Nanobody substitutions against a bacterial plasmid stabilization protein

The target is a bacterial plasmid stabilization protein, possibly one domain of it: MIIEFLDEAEQELFEAAYWYESKEAGLGIRFRNEIFHILNRIIDDPLLWRERTGGYRRVNCLIFPYFVPFFIRGNKIIIAAIAHDHRKPGYWKSRA

The starting binder is a nanobody, numbered sequentially along its chain, as is the target: EVQLVESGGGLVQAGGSLRLSCVASGITLRGHLLAWYRQPPGNERDWVATILSGLTQYADSVKGRFTVSRDNAKNTLYLQMNSLEPEDTATYYCWDKNSKIWGQGTLVTVSS

Co-folded model of the target and the binder:
């Protein structure tokens, strides 16, 4: 299966990484690395993550207050957001 | 037939630059997780760099010197290698995680 970032999700990733880097040198890199590890796990077994109400799945970051909501659509894994835990729940659901 | 074919390797003096290419045929690389590995003579294959969409990661030993990129229109993965050191001498392989296919490798030799 292939990964496809929605434009909004890609922007959220860059913004979060930039913000963390501004707080501590190297922290934005650690954030990007955690997102990358999550994407590797999703590619390895996308069905490992239970389907939730609304038809999406998610993976939580281990040390950052973020999660990665995604949809499976045919041969595609659609990354809907790089979502902060404290934003309005489900704000990204209308994107897919 | 699905193939990844590396090119651009060769002999270069320390401090020099090379650009490696990996061209895919039989598959489309867009949306794939792609990586460069290298195998120094007599050693195991080591991870160098990974790209997925706009995300890149680098091994500490090449960070700041190497840049991974891709051109989806040409179905090609690139590795720009600058400030080469003798310890960068290796056969370089491209790898596609999604298809689990390796290229044949291209030899880079960095002389002192």
């Amino acid at each position: 299966m292939i990964i496809e970032f929605l434009d909004e999700a890609e922007q959220e990733l860059f913004e979060a990484a930039y913000w963390y880097e501004s707080k501590e040198a190297g922290l934005g890199i650690r954030f990007r690395n955690e997102i990358f590890h999550i994407l590797n796990r999703i590619i390895d077994d996308p069905l490992l993550w239970r389907e939730r109400t609304g038809g999406y799945r998610r993976v939580n970051c281990l040390i950052f207050p973020y999660f990665v909501p995604f949809f499976i659509r045919g041969n595609k894994i659609i990354i809907a957001a790089i979502a902060h835990d404290h934003r309005k729940p489900g704000y990204w659901k209308s994107r897919a | 037939e699905v193939q990844l074919v590396e090119s651009g390797g060769g002999l270069v003096q320390a401090g020099g630059s090379l650009r490696l290419s990996c061209v895919a045929s039989g598959i489309t690389l867009r949306g794939h997780l792609l990586a460069w590995y290298r195998q120094p003579p007599g050693n195991e294959r080591d991870w160098v760099a990974t790209i997925l969409s706009g995300l890149t990661q680098y091994a500490d030993s090449v960070k700041g010197r190497f840049t991974v990129s891709r051109d989806n229109a040409k179905n090609t993965l690139y590795l720009q290698m600058n400030s080469l050191e003798p310890e960068d001498t290796a056969t370089y392989y491209c790898w596609d995680k999604n298809s689990k296919i390796w290229g044949q490798g291209t030899l880079v030799t960095v002389s002192s």

Every structure and outcome here is computed, and none has been confirmed by experiment.

1. The template, meaning the best design so far, is at first the starting nanobody. Its N98, in CDR3, hydrogen-bonds to the backbone of target M1. Does N98S impair predicted binding? Result: Yes, predicted binding is impaired, and N98 stays. The variant has no reliable placement on the target. Serine can also form hydrogen bonds, but it may be too short to reach this backbone.

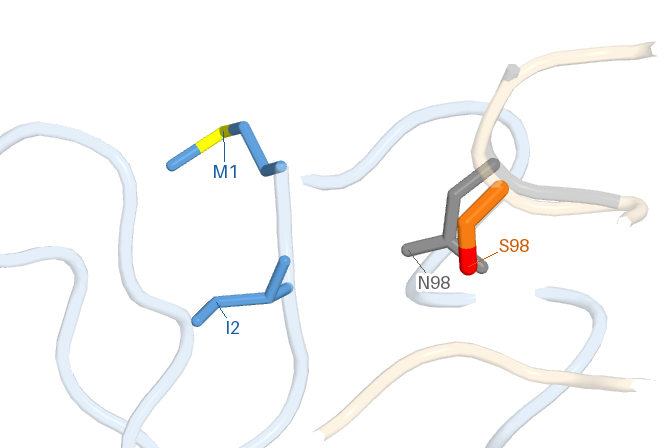
N98S laid onto the template's pose near target M1 and I2, with the old side chain gray, the new one orange and target residues blue. These views use one predicted model apiece and draw its polar contacts as dashes; the text follows the consensus of the predictions, so the two can differ.

2. Binder L52, in CDR2, rests against target I3, F36 and L39. Judge the L52Q variant: does modelled binding drop? Result: Yes, it drops steeply, and leucine is retained. The model cannot settle on a bound arrangement. The likely cost is placing a polar amide among hydrophobic side chains that offer it no hydrogen-bond partner.

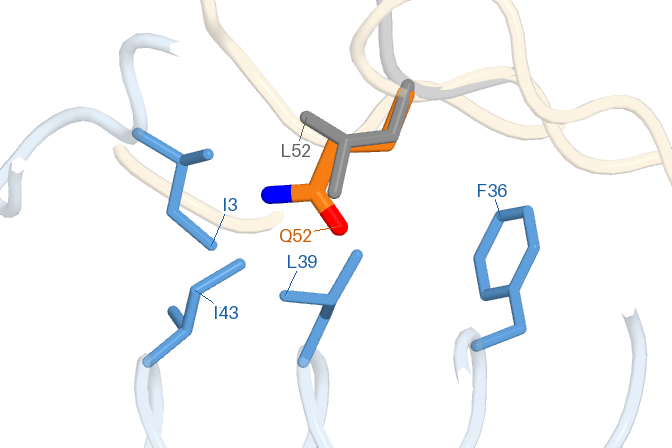
L52Q laid onto the template's pose, with target I3, F36, L39 and I43.

3. Binder L55, also in CDR2, lies against L13, R32 and F36 in the target's helices. What is the verdict on L55T? Result: It is predicted to be strongly detrimental and is discarded. No trustworthy complex emerges. Threonine is shorter and more polar than leucine, so it probably leaves this largely nonpolar site underfilled.

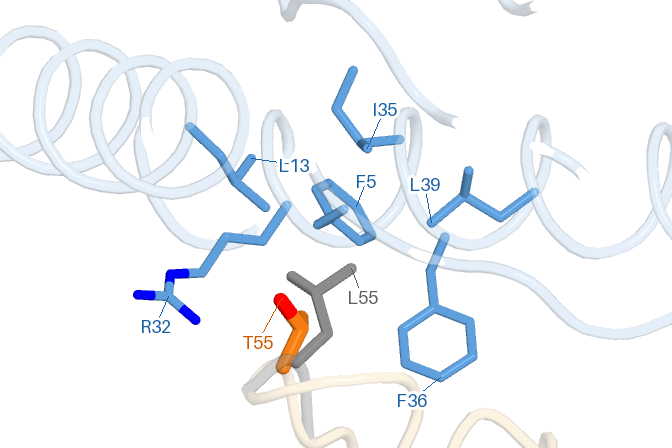
L55T laid onto the template's pose among target residues including L13, R32 and F36.

4. Binder S99, in CDR3, makes no consistent contact with the target. How does S99T compare with the template? Result: It probably matches the template, which stays unchanged. Threonine finds no lasting contact either, so its extra methyl group seems to have nothing to act on.

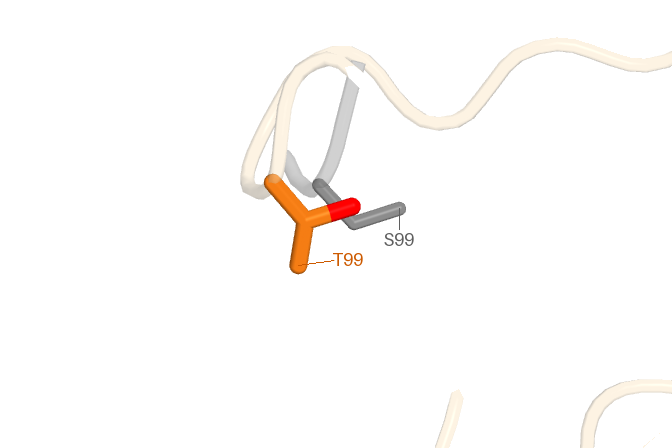
S99T, with no target residue near enough to be drawn.

5. Binder Q57, in CDR2, hydrogen-bonds to target N33 and leans on target F36. Does Q57L weaken predicted binding? Result: No, predicted binding is left about intact, and the template keeps Q57. Leucine gives up the hydrogen bond but rests against both target residues. Either the bond contributes little or the nonpolar contact makes up for it.

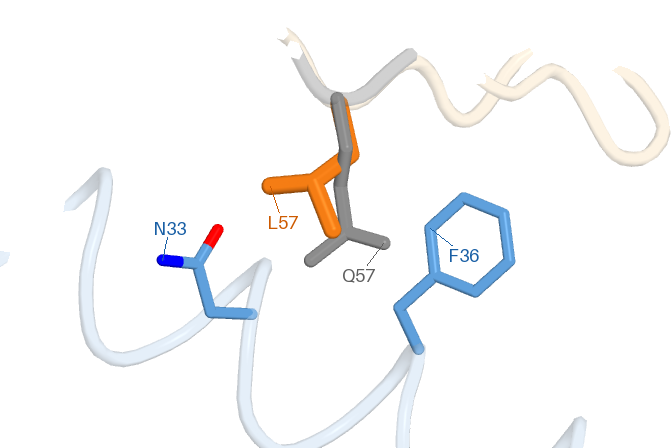
Q57L beside target N33 and F36.

6. Binder G31, in CDR1, forms a backbone-to-backbone hydrogen bond with I3, in a strand of the target. Does modelled binding fall with G31V? Result: Yes, it falls, and glycine stays. The variant's position on the target is uncertain. Glycine permits close approach and backbone angles that other residues resist, so adding a side chain may disturb this pairing.

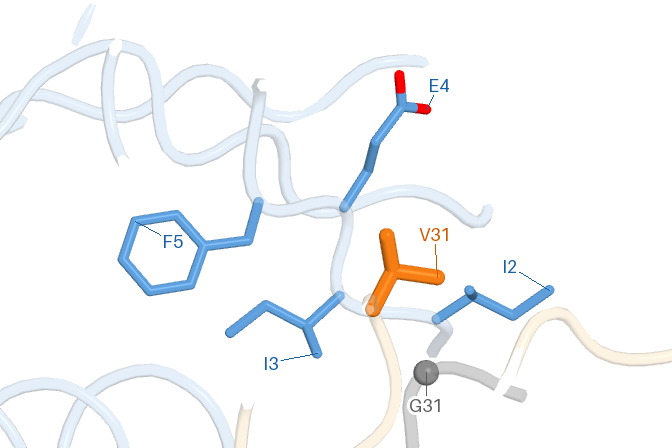
G31V alongside target I2, I3, E4 and F5.

7. Binder I51, in CDR2, only grazes target F36. What is the verdict on I51F? Result: It is predicted to be detrimental and is set aside. The model gives no dependable complex, and so faint an original contact does not explain the loss. One possibility is that the bulky ring shifts neighboring binder L52.

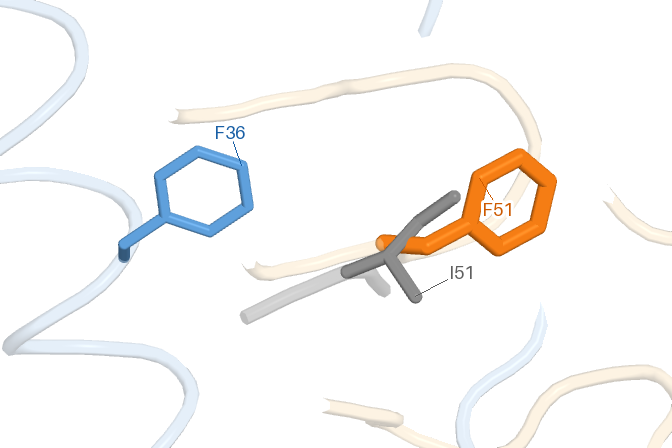
I51F near target F36.

8. Binder G54, in CDR2, makes only glancing contact with target F14. How does G54R fare against the template? Result: It probably outperforms it and becomes the new template. Arginine forms a salt bridge with target E10 and lies against target F14. Next door, binder S53 trades its contact with target F5 for a hydrogen bond to E10. The gain plausibly comes from a long, positive side chain reaching an acidic partner, perhaps helped by the new bond from S53.

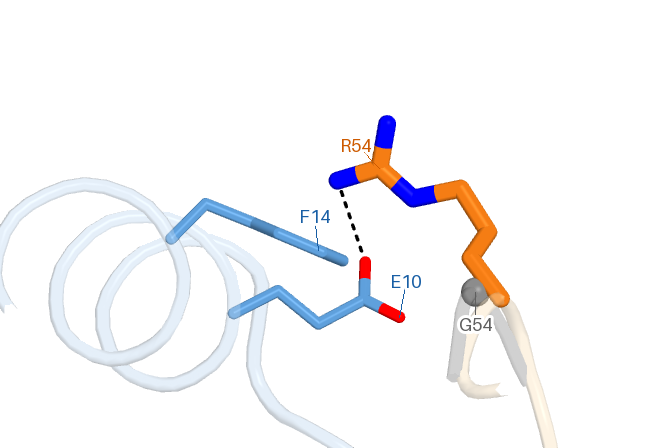
G54R with target E10 and F14.

9. In the template that now carries R54, binder S99 still has no stable contact with the target. Does S99T impair predicted binding in this setting? Result: No, predicted binding is essentially unchanged, and serine remains. Threonine again fails to engage the target, which suggests that this position lies outside the working interface.

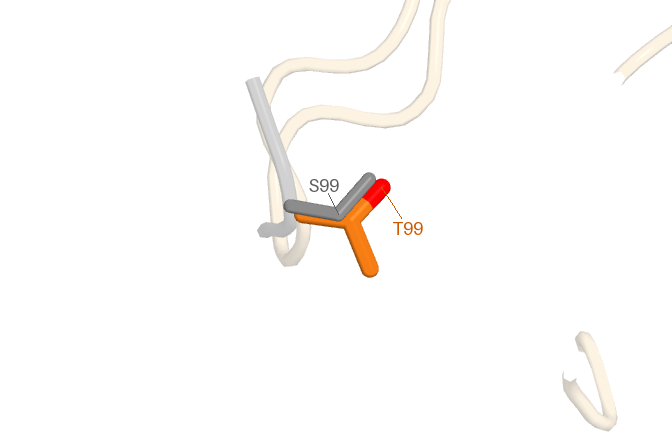
S99T in the R54 template, with no target residue in drawing range.

10. Binder L33, in CDR1, sits against target F36 and I43. Judge the L33I variant: does modelled binding drop? Result: No, it holds roughly steady, and the template keeps leucine. Isoleucine still meets target I43 and touches target N40 in place of F36. With the same size and nonpolar character, it appears to cover this helix about equally well.

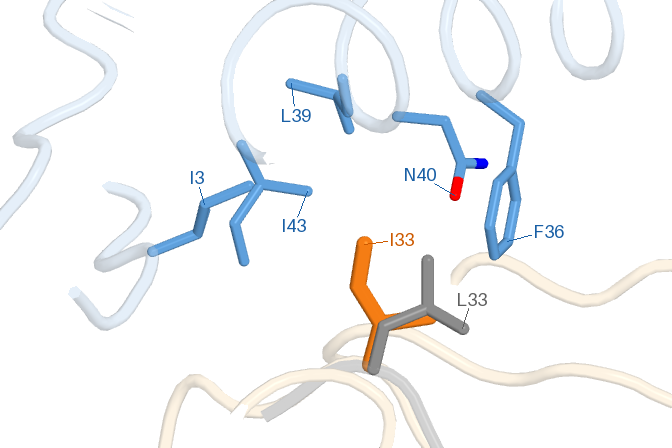
L33I among target residues including F36, N40 and I43.

11. Binder H32, in CDR1, rests on I2 in the target's strand. What is the verdict on H32I? Result: It is predicted to be highly detrimental, so histidine stays. No convincing bound arrangement is found. A hydrophobic partner might seem to invite isoleucine, so the contact alone does not explain this. Histidine's flat ring or polar nitrogens may help shape the loop beside binder G31.

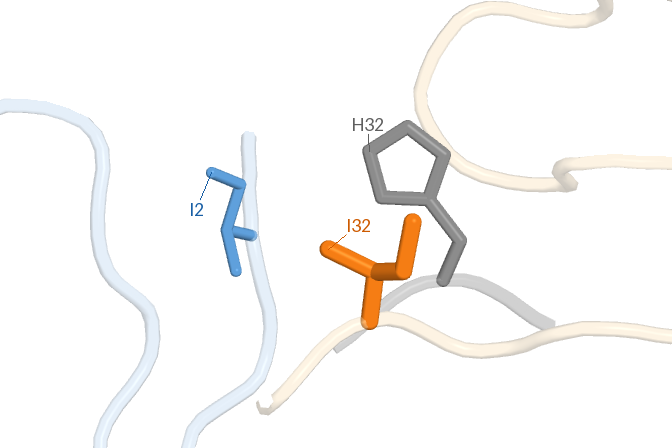
H32I next to target I2.

12. Binder G31 still pairs its backbone with that of target I3. How does G31N compare with the template? Result: It probably underperforms the template and is not kept. Asparagine touches target E4, but the backbone hydrogen bond to I3 is gone. Since valine also fares worse, the difficulty seems to lie in having a side chain here, whether polar or nonpolar.

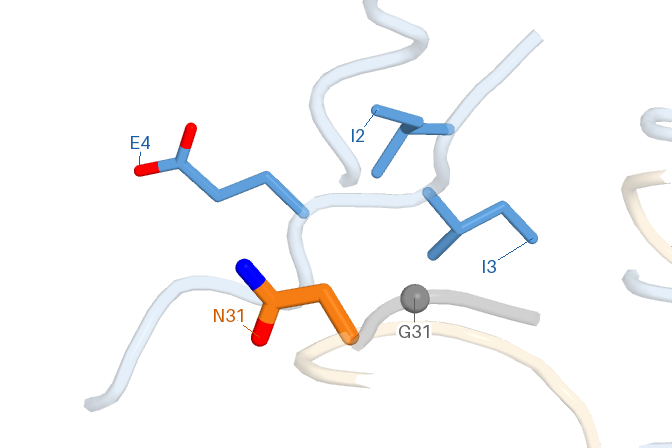
G31N alongside target I2, I3 and E4.

13. Binder R30, in CDR1, just brushes target I2. Does R30E impair predicted binding? Result: No, it improves predicted binding, and E30 joins R54 in the template. Glutamate brushes I2 just as lightly, so direct contacts do not account for the gain. The charge reversal might act through longer-range electrostatics or the conformation of the loop.

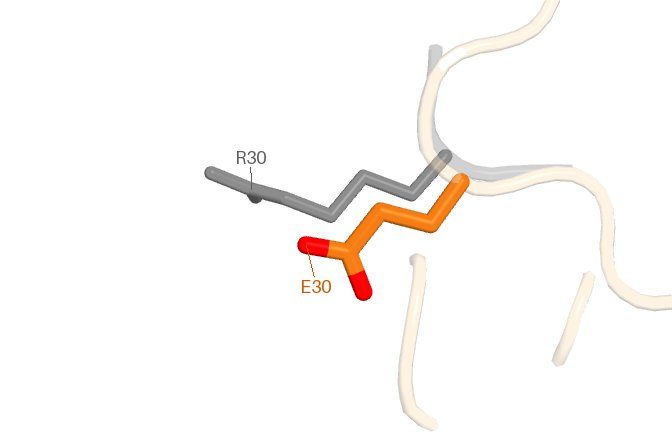
R30E, with no target residue close enough to be shown.

14. Binder K97, in CDR3, forms a salt bridge with target D44, hydrogen-bonds to target N40 and lies along N40 and I43. Does modelled binding fall with K97G? Result: Yes, it falls sharply, and lysine is retained. The model no longer places the binder with confidence. Glycine removes both the charged tip and the nonpolar stem, and may loosen the loop. Any of these could contribute, and this trial cannot separate them.

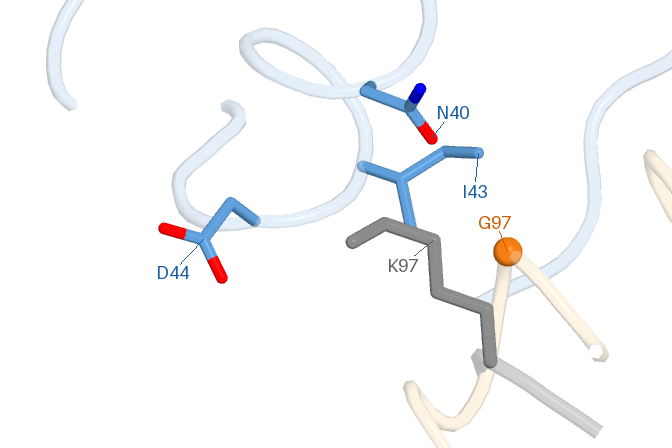
K97G facing target N40, I43 and D44.

15. In the current template, binder L52 nestles against target I3 and L39. What is the verdict on L52M? Result: It is predicted to be detrimental, and leucine stays. Methionine keeps the contact with target I3 but meets F36 instead of L39. Both methionine and glutamine have longer, more flexible side chains than leucine, and both fare worse, so the site appears to favor a compact, branched shape as well as hydrophobicity.

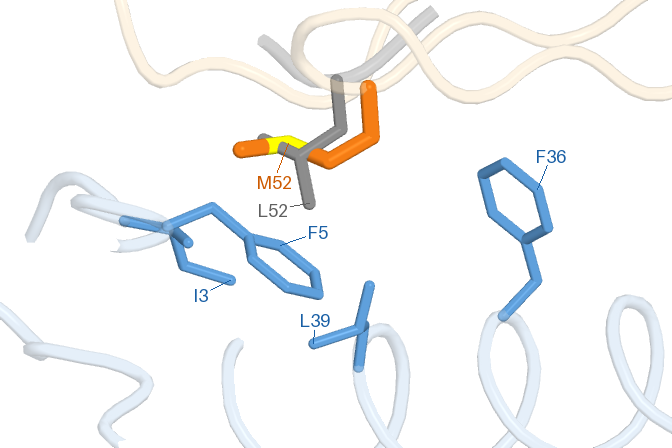
L52M with target I3, F5, F36 and L39.

16. Binder N98 still hydrogen-bonds to the backbone of target M1. How does N98Q fare against the template? Result: It probably outperforms the template by a wide margin and is adopted. Glutamine keeps the bond to M1 and adds contact with target I43. Its extra methylene group likely lets it serve both partners, which fits the poorer showing of the shorter serine.

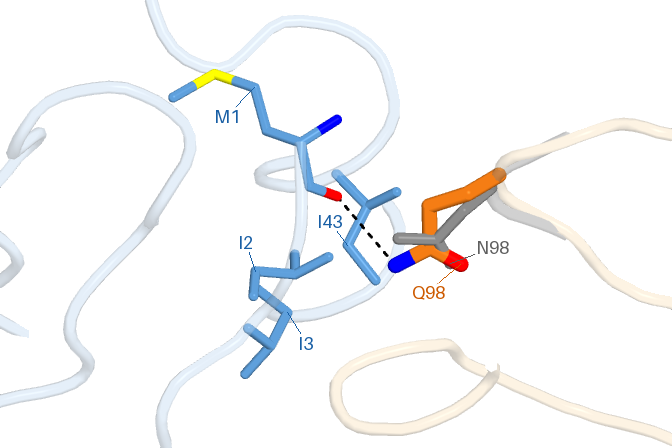
N98Q with target M1, I2, I3 and I43.

The best design overall carries R30E, G54R and N98Q, and it is predicted to bind far better than the starting nanobody, with a confidently modelled interface. Its sequence is: EVQLVESGGGLVQAGGSLRLSCVASGITLEGHLLAWYRQPPGNERDWVATILSRLTQYADSVKGRFTVSRDNAKNTLYLQMNSLEPEDTATYYCWDKQSKIWGQGTLVTVSS

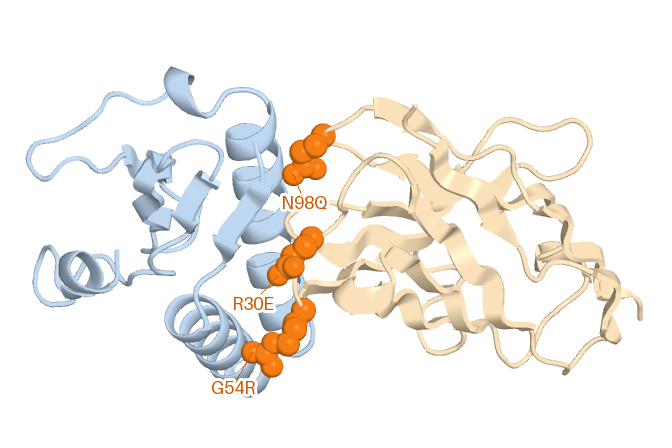
The final complex, with the target pale blue, the binder pale orange and the side chains that differ from the start shown as orange spheres.

For this target, the predictions favor a binder that covers the hydrophobic surface formed by its strand and helices. Binder L52 meets target I3 and L39, while binder L55 meets target F5, L13, F14 and F36 in the final model. Leucine is preferred at both positions over the alternatives tried. Binder position 33, against target I43, accepts leucine or isoleucine.

Around this core, the predictions favor long side chains that reach polar partners while also resting on the target. Binder R54 pairs with target E10, binder K97 engages target D44, N40 and I43, and binder Q98 links the backbone of target M1 with I43. At binder position 31, glycine best supports the backbone pairing with target I3. Histidine at 32, isoleucine at 51 and glutamate at 30 are also preferred, though their contacts do not show why. Binder position 57 tolerates glutamine or leucine, and position 99 serine or threonine.

The changes to avoid in the binder, according to the predictions, are polar replacements at 52 or 55, methionine at 52, a side chain at 31, isoleucine at 32, phenylalanine at 51, and shortening the side chains at 97 or 98.